# Mutations in a minibinder designed against a YfbU family protein

The starting design was an 85-residue minibinder that lay across a largely helical surface of its target, a YfbU family protein from Staphylococcus equorum. All structures and outcomes were computed rather than measured, and real binding may differ.

Target sequence: MTKLTEYERQNLINQFRLIDALNDSNENENAIKALIGGFEGSYNEEVFKELERTISTQVFVFVKDVLKMHEVGIQSYKNLDDNQKSEDLEHKVMFKGFDANTQYDCYRCVQYILDDLGLYETVKKSTSSYNTHSSSKKIKDYTLQIAKFEECEIERNNFLTKEQLEHIFK

Starting design: MSQFFQFDYLMKELGDDYSENESDMKSAIADFLSSMDEDELEDLFLDIMRDNFDDEQLEDFSDDDLEELFEAFKLRAASFIEENQ

The predicted pose of the binder on its target:
């Protein structure tokens, strides 16, 4: 249940009134009524209706680690000699996404990082969908892959070798 | 994984003594890790896993998966100690 001080309530009321005046609208009338009346049970639905739940730093960093691993992995694959490339390895290094139904917070982080922040362009350009639509155990798989990737980063390599790619992305 | 487990969680284990000086915090974490035996490191690793995964996610990890992650955690801890002594 979201709690607001009297100052916060008055400030939000004023801002909603200003927004409605600028738009020649009463779109925020219910939010204003909830704030004036102090109906805390309505705050999330009427006042904060645009807000998604907060995503923890741990989830956010995990998704960044997944994306970095694939960014380096795809770049490293593209740097291999042609005789080291294969359709099987290419498929294994591609970012498979997250399940938007069961891993929604991870999925939201991918959209934000790739589309809004514009990071990891190699992953973005090589990926057709961020939603795997799969009940696969992506969290476990990515966690194990990240551990292997980080072992390889301790070594001073700019690109991963074919053997390292096969080790990480089995 | 090293980024994920190493900094924020380990600061909680040390308390608030070093929260505002990053170099002192890293040195304190290195000392903390270097004082631990393998059983203590395993307990710490499992606490970190429980902090970062819910029960349903944790059930996806086999014993072999956890052994592999713990070996990686030990290597990362050793590297962190060496880097920050």
């Amino acid at each position: 249940m979201t709690k607001l001080t009297e100052y916060e309530r008055q400030n939000l009321i004023n801002q909603f009134r200003l927004i409605d005046a600028l738009n020649d609208s009463n779109e925020n009338e219910n939010a204003i009524k909830a704030l004036i009346g102090g109906f805390e049970g309505s705050y999330n639905e009427e006042v904060f209706k645009e807000l998604e739940r907060t995503i923890s730093t741990q989830v956010f960093v995990f998704v960044k680690d997944v994306l970095k691993m694939h960014e380096v992995g795809i770049q490293s694959y593209k740097n291999l000699d042609d005789n080291q490339k294969s359709e099987d390895l290419e498929h294994k290094v591609m970012f498979k996404g997250f399940d938007a139904n069961t891993q929604y917070d991870c999925y939201r982080c991918v959209q934000y990082i790739l589309d809004d922040l514009g990071l990891y362009e190699t992953v973005k350009k090589s990926t057709s969908s961020y939603n795997t639509h799969s009940s696969s155990k992506k969290i476990k798989d990515y966690t194990l892959q990240i551990a292997k990737f980080e072992e390889c980063e301790i070594e001073r390599n700019n690109f991963l070798t074919k053997e390292q790619l096969e080790h990480i992305f089995k | 994984m090293s980024q994920f487990f190493q900094f924020d969680y380990l600061m909680k284990e040390l308390g608030d003594d070093y929260s505002e000086n990053e170099s002192d915090m890293k040195s304190a974490i290195a000392d903390f890790l270097s004082s631990m035996d393998e059983d203590e490191l395993e307990d710490l690793f499992l606490d970190i896993m429980r902090d970062n995964f819910d029960d349903e996610q944790l059930e996806d990890f086999s014993d072999d998966d956890l052994e592999e992650l713990f070996e990686a955690f030990k290597l990362r801890a050793a590297s962190f100690i060496e880097e920050n002594q």

The binder's loop residues Phe53 and Phe61, with Leu69 of helix 5, covered target Ile139, Lys140, Thr143 and Leu144. Binder Asp60, Asp65 and Glu68 formed salt bridges with target Lys137, Lys140 and Lys148, respectively, and the binder's N-terminus hydrogen-bonded to target Glu150. This design was the first template, and mutations were carried forward only where a new template is stated.

## D60Q and D65W

Binder Asp60 (helix 4) and Asp65 (helix 5) had paired with target Lys137 and Lys140. Replacing them with glutamine and tryptophan was strongly disfavored by the calculation. No reliable pose emerged, possibly because two charges complementing these lysines disappeared together.

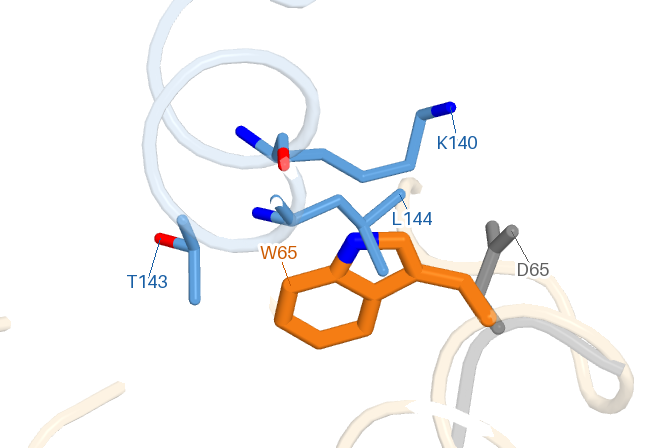
D65W laid onto the earlier pose near target Lys140, Thr143 and Leu144, with the old side chain gray, the new one orange and target residues blue. These views use one predicted model apiece and draw its polar contacts as dashes; the text counts only contacts that most of the models share.

## E13I and E68F

Binder Glu13 (helix 1) had no stable target contact, whereas Glu68 had paired with target Lys148. The variant ranked better and became the template. Ile13 stayed off the interface, while Phe68 lay against target Ala147, Lys148 and Glu151. The ring plausibly suited the alanine and the aliphatic stems of its neighbors, though neither mutation was tested alone. Binder Gln6, Asp8 and Tyr9 gained contacts with target Val61, Thr57 and Gln58, and binder Asp65 lost its salt bridge.

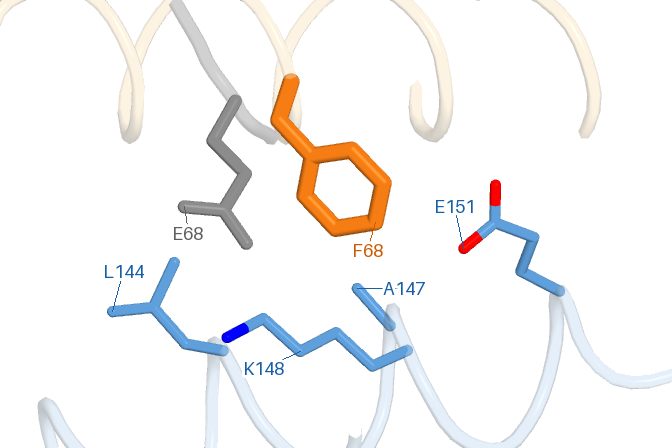
E68F beside target Leu144, Ala147, Lys148 and Glu151.

## S2H and F4T

In the binder's N-terminal loop, Ser2 had grazed target Val61, Asp65 and Glu150, and Phe4 had brushed target Gln58. Predicted binding was weaker after mutation. His2 hydrogen-bonded to target Asp65 and Thr4 met target Val61, but contacts lost by binder Met1, Gln6 and Asp8 may have outweighed these gains.

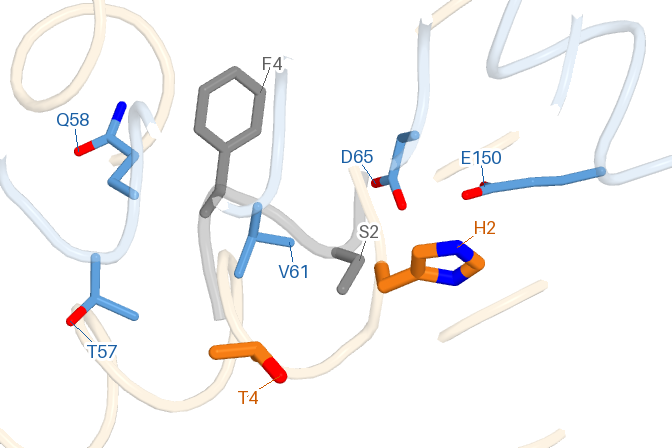
S2H and F4T near target Gln58, Val61, Asp65 and Glu150.

## D8Y and D60T

Binder Asp8 (helix 1) had hydrogen-bonded to target Thr57, and binder Asp60 had rested against target Lys140. The variant was a far poorer predicted binder and could not be placed with confidence. Removing an acid beside the target's lysines may have contributed.

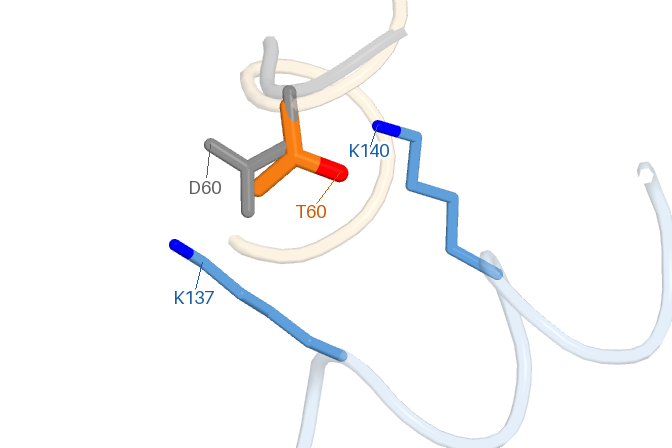
D60T beside target Lys137 and Lys140.

## M1Y and D65W

The backbone of binder Met1 had hydrogen-bonded to target Glu150, while binder Asp65 had touched target Leu144. This pair of mutations ranked far worse, leaving the pose uncertain. A second setback involving Trp65 suggested that it fitted poorly, although it never appeared alone.

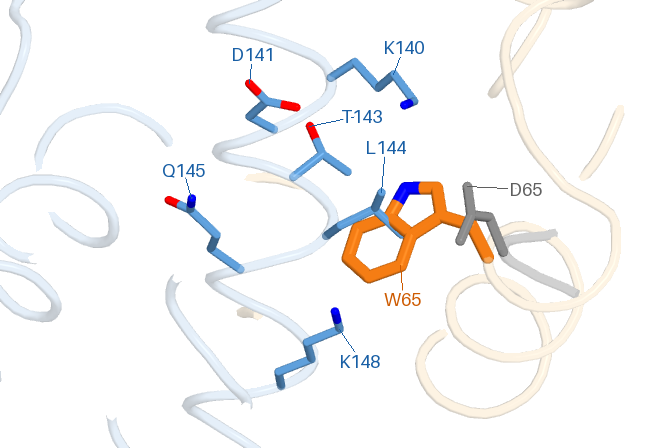
D65W laid onto the earlier pose, near target Lys140, Asp141, Leu144 and Lys148.

## Q3M and F61M

Methionine replaced two binder loop residues: Gln3, which had contacted target Gln58 and Phe62, and Phe61, which had covered target Lys140 and Leu144. The change was predicted to weaken binding greatly. No dependable pose remained, perhaps because a flexible chain could not replace the flat ring.

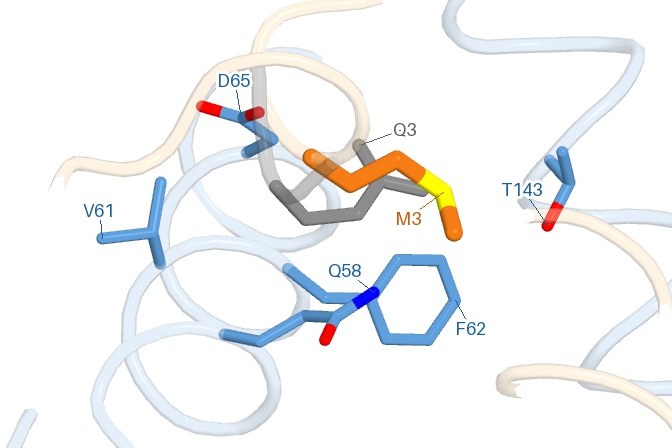
Q3M near target Gln58, Val61, Phe62 and Asp65.

## Q6M and Y9W

Gln6, in the binder's N-terminal loop, had lain against target Thr57 and Val61, and Tyr9, in its first helix, against target Gln58. The calculation strongly disfavored the variant. Met6 had no lasting contact, Trp9 only grazed target Gln58, and binder Met1 and Asp8 lost their hydrogen bonds, suggesting that the whole segment had loosened.

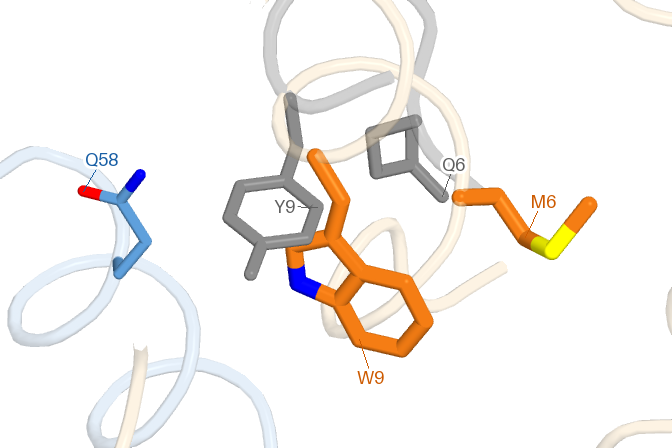
Q6M and Y9W near target Gln58, with the old binder laid onto the new pose.

## Y9R and L69F

Binder Tyr9 had touched target Gln58, and binder Leu69 had sat on target Thr143 and Leu144. With both replaced, predicted binding was much weaker. Phenylalanine may have crowded the leucine's site, but there was no trustworthy pose to confirm this.

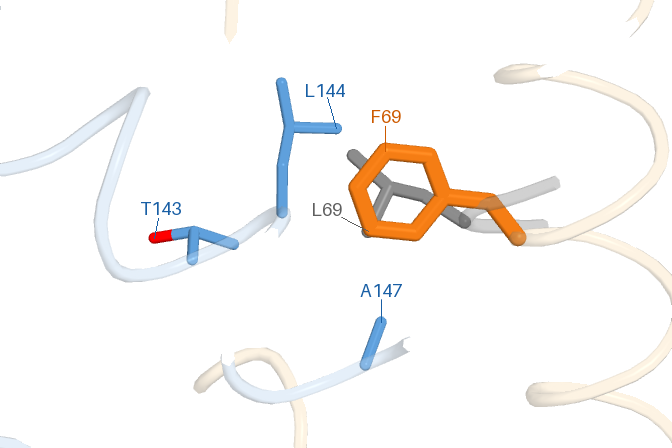
L69F beside target Thr143, Leu144 and Ala147.

## F53L and A72L

Binder Phe53 had covered target Ile139 and Thr143, while Ala72, in binder helix 5, had just reached target Ala147. The variant ranked far worse. Leu72 settled against that alanine, but Leu53 only skimmed target Ile139, and binder Asp8 lost its hydrogen bond. Reduced aromatic packing may have outweighed the gains, which included new contacts from binder Ser2 and Asn52.

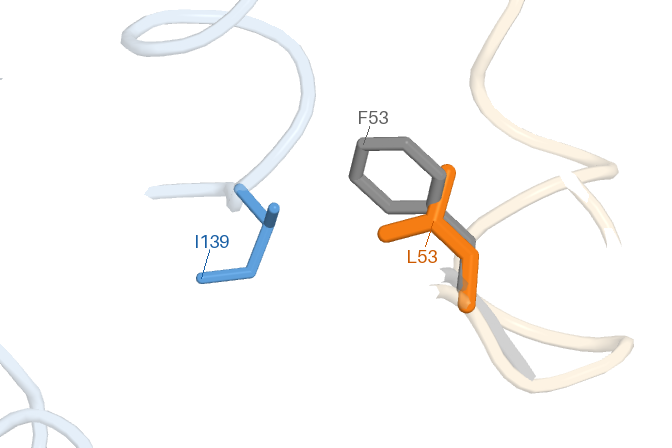
F53L near target Ile139, with the old binder laid onto the new pose.

## M1A and D65S

Smaller residues replaced binder Met1 and Asp65, which had contacted target Glu150 and Leu144. The result was a much poorer predicted binder with no well-defined pose. Since serine fared like tryptophan, bulk at binder position 65 seemed an insufficient explanation; losing the acid or the methionine may have mattered.

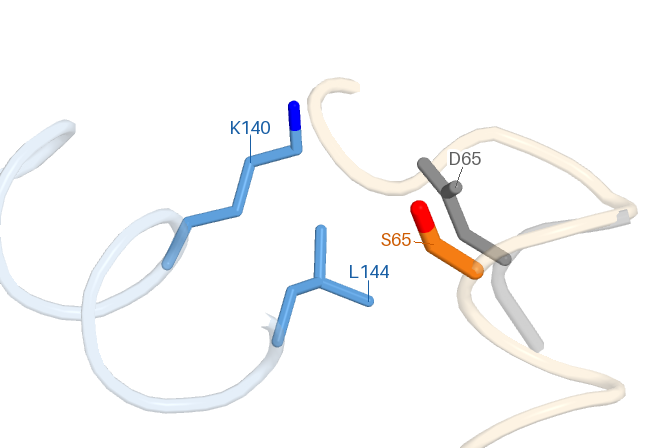
D65S laid onto the earlier pose, near target Lys140 and Leu144.

## Q6L and F68E

Binder Gln6 had contacted target Thr57 and Val61, and Phe68, here returned to glutamate, had covered target Ala147, Lys148 and Glu151. The variant was disfavored by the calculation. The pose shifted, Leu6 disengaged, and Glu68 only brushed target Leu144 and Lys148. Binder Asp65 regained its salt bridge while Met1, Asp8 and Tyr9 lost contacts, consistent with the ring having helped to seat the binder.

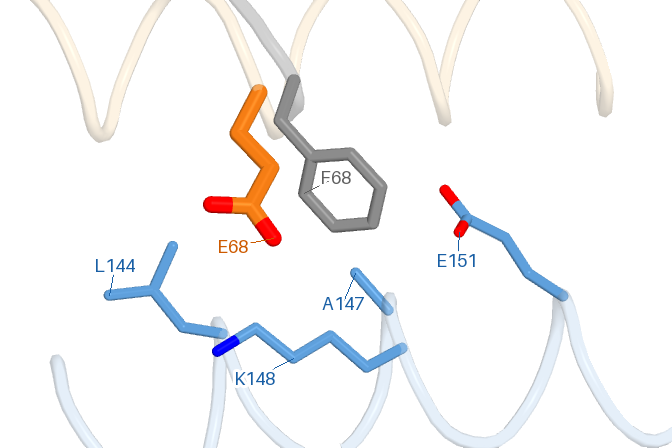
F68E beside target Leu144, Ala147, Lys148 and Glu151.

## Q3E and R76K

Binder Gln3 had touched target Gln58 and Phe62, whereas Arg76, in binder helix 5, had no regular partner. The ranking was essentially unchanged. Lys76 formed a salt bridge with target Glu150, but binder Met1 lost its bond there, and Glu3 approached the like-charged target Asp65. These effects may have cancelled out.

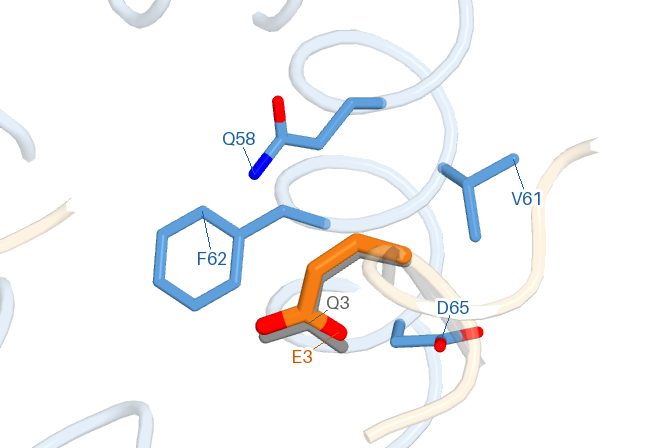
Q3E near target Gln58, Val61, Phe62 and Asp65.

## Q3I and D60E

Binder Gln3 had spanned target Gln58 and Phe62, and binder Asp60 had adjoined target Lys140. Their replacement was predicted to weaken binding. Ile3 retained only target Phe62, while Glu60 reached target Lys137 and Lys140. Binder Ser2 and Asp65 gained polar interactions, but Gln6, Asp8 and Tyr9 lost contacts, which perhaps counted for more.

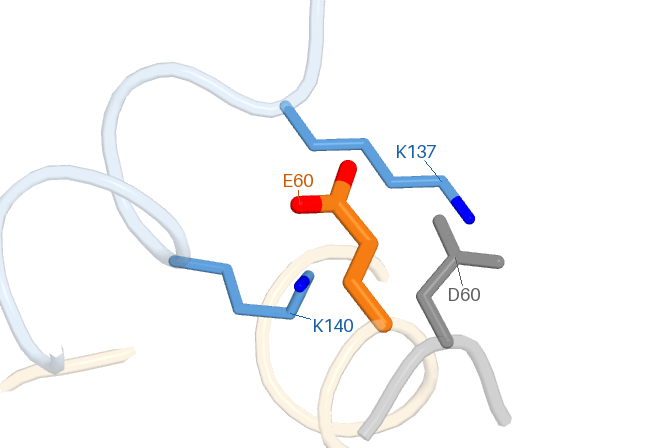
D60E beside target Lys137 and Lys140.

## N52G and F61K

Binder Asn52 (helix 3) had hydrogen-bonded to target Gln58, and binder Phe61 had lain on target Lys140 and Leu144. The variant ranked far worse and lacked a reliable pose. Lys61 might have repelled the target's lysine, and glycine could have destabilized the helix.

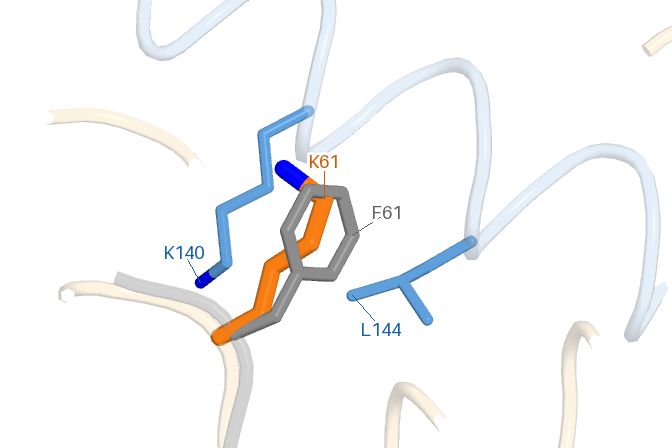
F61K laid onto the earlier pose, near target Lys140 and Leu144.

## Q6R and R76K

Binder Gln6 had rested on target Thr57 and Val61, while binder Arg76 had made no persistent contact. The calculation favored this variant, and it became the template. Arg6 hydrogen-bonded to target Gln58 while still touching Val61, and Lys76 lay against target Glu150, although binder Asp8 lost its hydrogen bond. Because R76K had brought no net gain alongside Q3E, arginine's long stem and polar tip seemed the likelier cause, but its effect was not isolated.

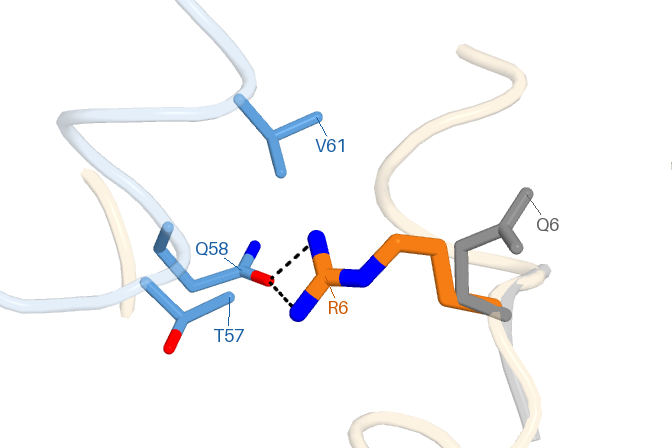
Q6R near target Thr57, Gln58 and Val61, with the old binder laid onto the new pose.

## M11R and S35D

In the binder, neither Met11 (helix 1) nor Ser35 (helix 2) had consistently touched the target. Predicted binding became far weaker. Both new residues remained off the interface; binder Arg6 lost its hydrogen bond and Lys76 gained a salt bridge to target Glu150. The contacts did not explain so large an effect.

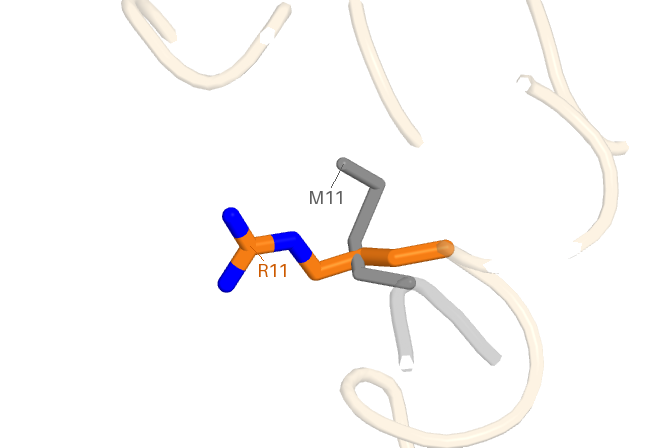
M11R, with no target residue close enough to be drawn.

## Y9W and F53Y

Binder Tyr9 had leaned on target Gln58, and binder Phe53 on target Ile139 and Thr143. The variant was a poorer predicted binder. Tyr53 kept both contacts and added a hydrogen bond to target Thr143, but Trp9 disengaged and binder Ser2 lost a bond to target Glu150. Tryptophan again appeared ill suited to position 9, though the new hydroxyl could also have carried a cost.

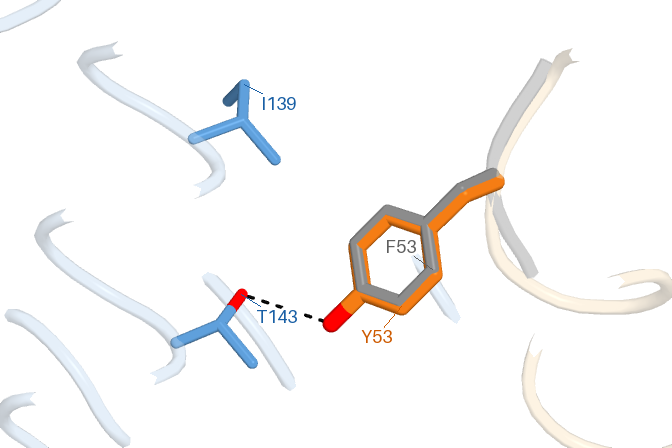
F53Y beside target Ile139 and Thr143.

## F61Y and D65V

Binder Phe61 had contacted target Lys140 and Thr143, and binder Asp65 had met target Leu144. These mutations were strongly disfavored by the calculation, and the pose was unresolved. As with every earlier change at either position, the result suggested that this patch tolerated little alteration.

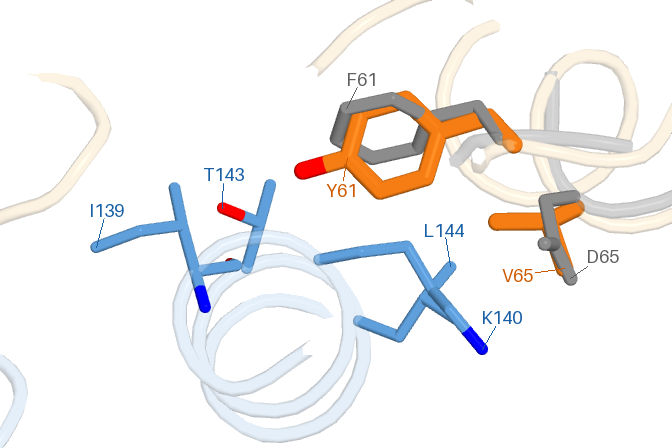
F61Y and D65V laid onto the earlier pose, near target Ile139, Lys140, Thr143 and Leu144.

## The design carrying Q6R, E13I, E68F and R76K

The best design combined these four mutations. It ranked far better than the start, and its interface was predicted with confidence.

Final sequence: MSQFFRFDYLMKILGDDYSENESDMKSAIADFLSSMDEDELEDLFLDIMRDNFDDEQLEDFSDDDLEFLFEAFKLKAASFIEENQ

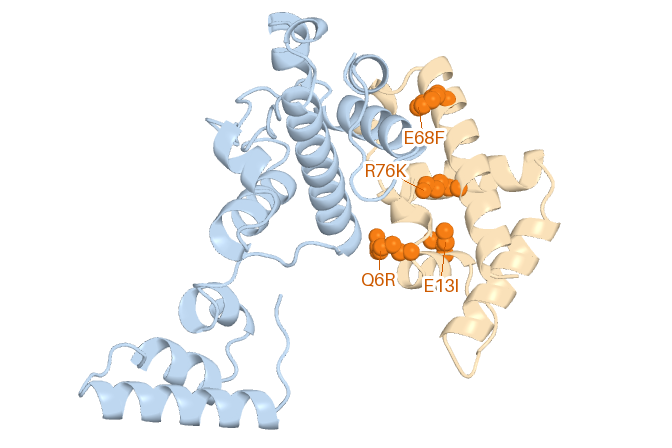
The final complex, with the target pale blue, the binder pale orange and side chains that differ from the start as orange spheres.

The predictions favored a hydrophobic strip along the target helix from Ile139 to Glu151, supplied by binder Phe53, Phe61, Phe68 and Leu69. Around it, they favored aspartates at binder positions 60 and 65, near the target's lysines, and accepted Lys76 beside target Glu150, which binder Met1 and Ser2 also held. At the second patch, around target Gln58, Val61 and Phe62, they favored side chains able to pack or hydrogen-bond: binder Gln3, Arg6, Tyr9 and Asn52.

Mutations came in pairs, so individual preferences remain inferences. With that limit, the predictions argued against replacing binder Phe53, Asp60, Phe61, Asp65 or Leu69, against nonpolar side chains at positions 3 and 6, and against tryptophan at position 9. Gaining an isolated salt bridge or hydrogen bond did not make a better predicted binder when several N-terminal contacts were lost in exchange.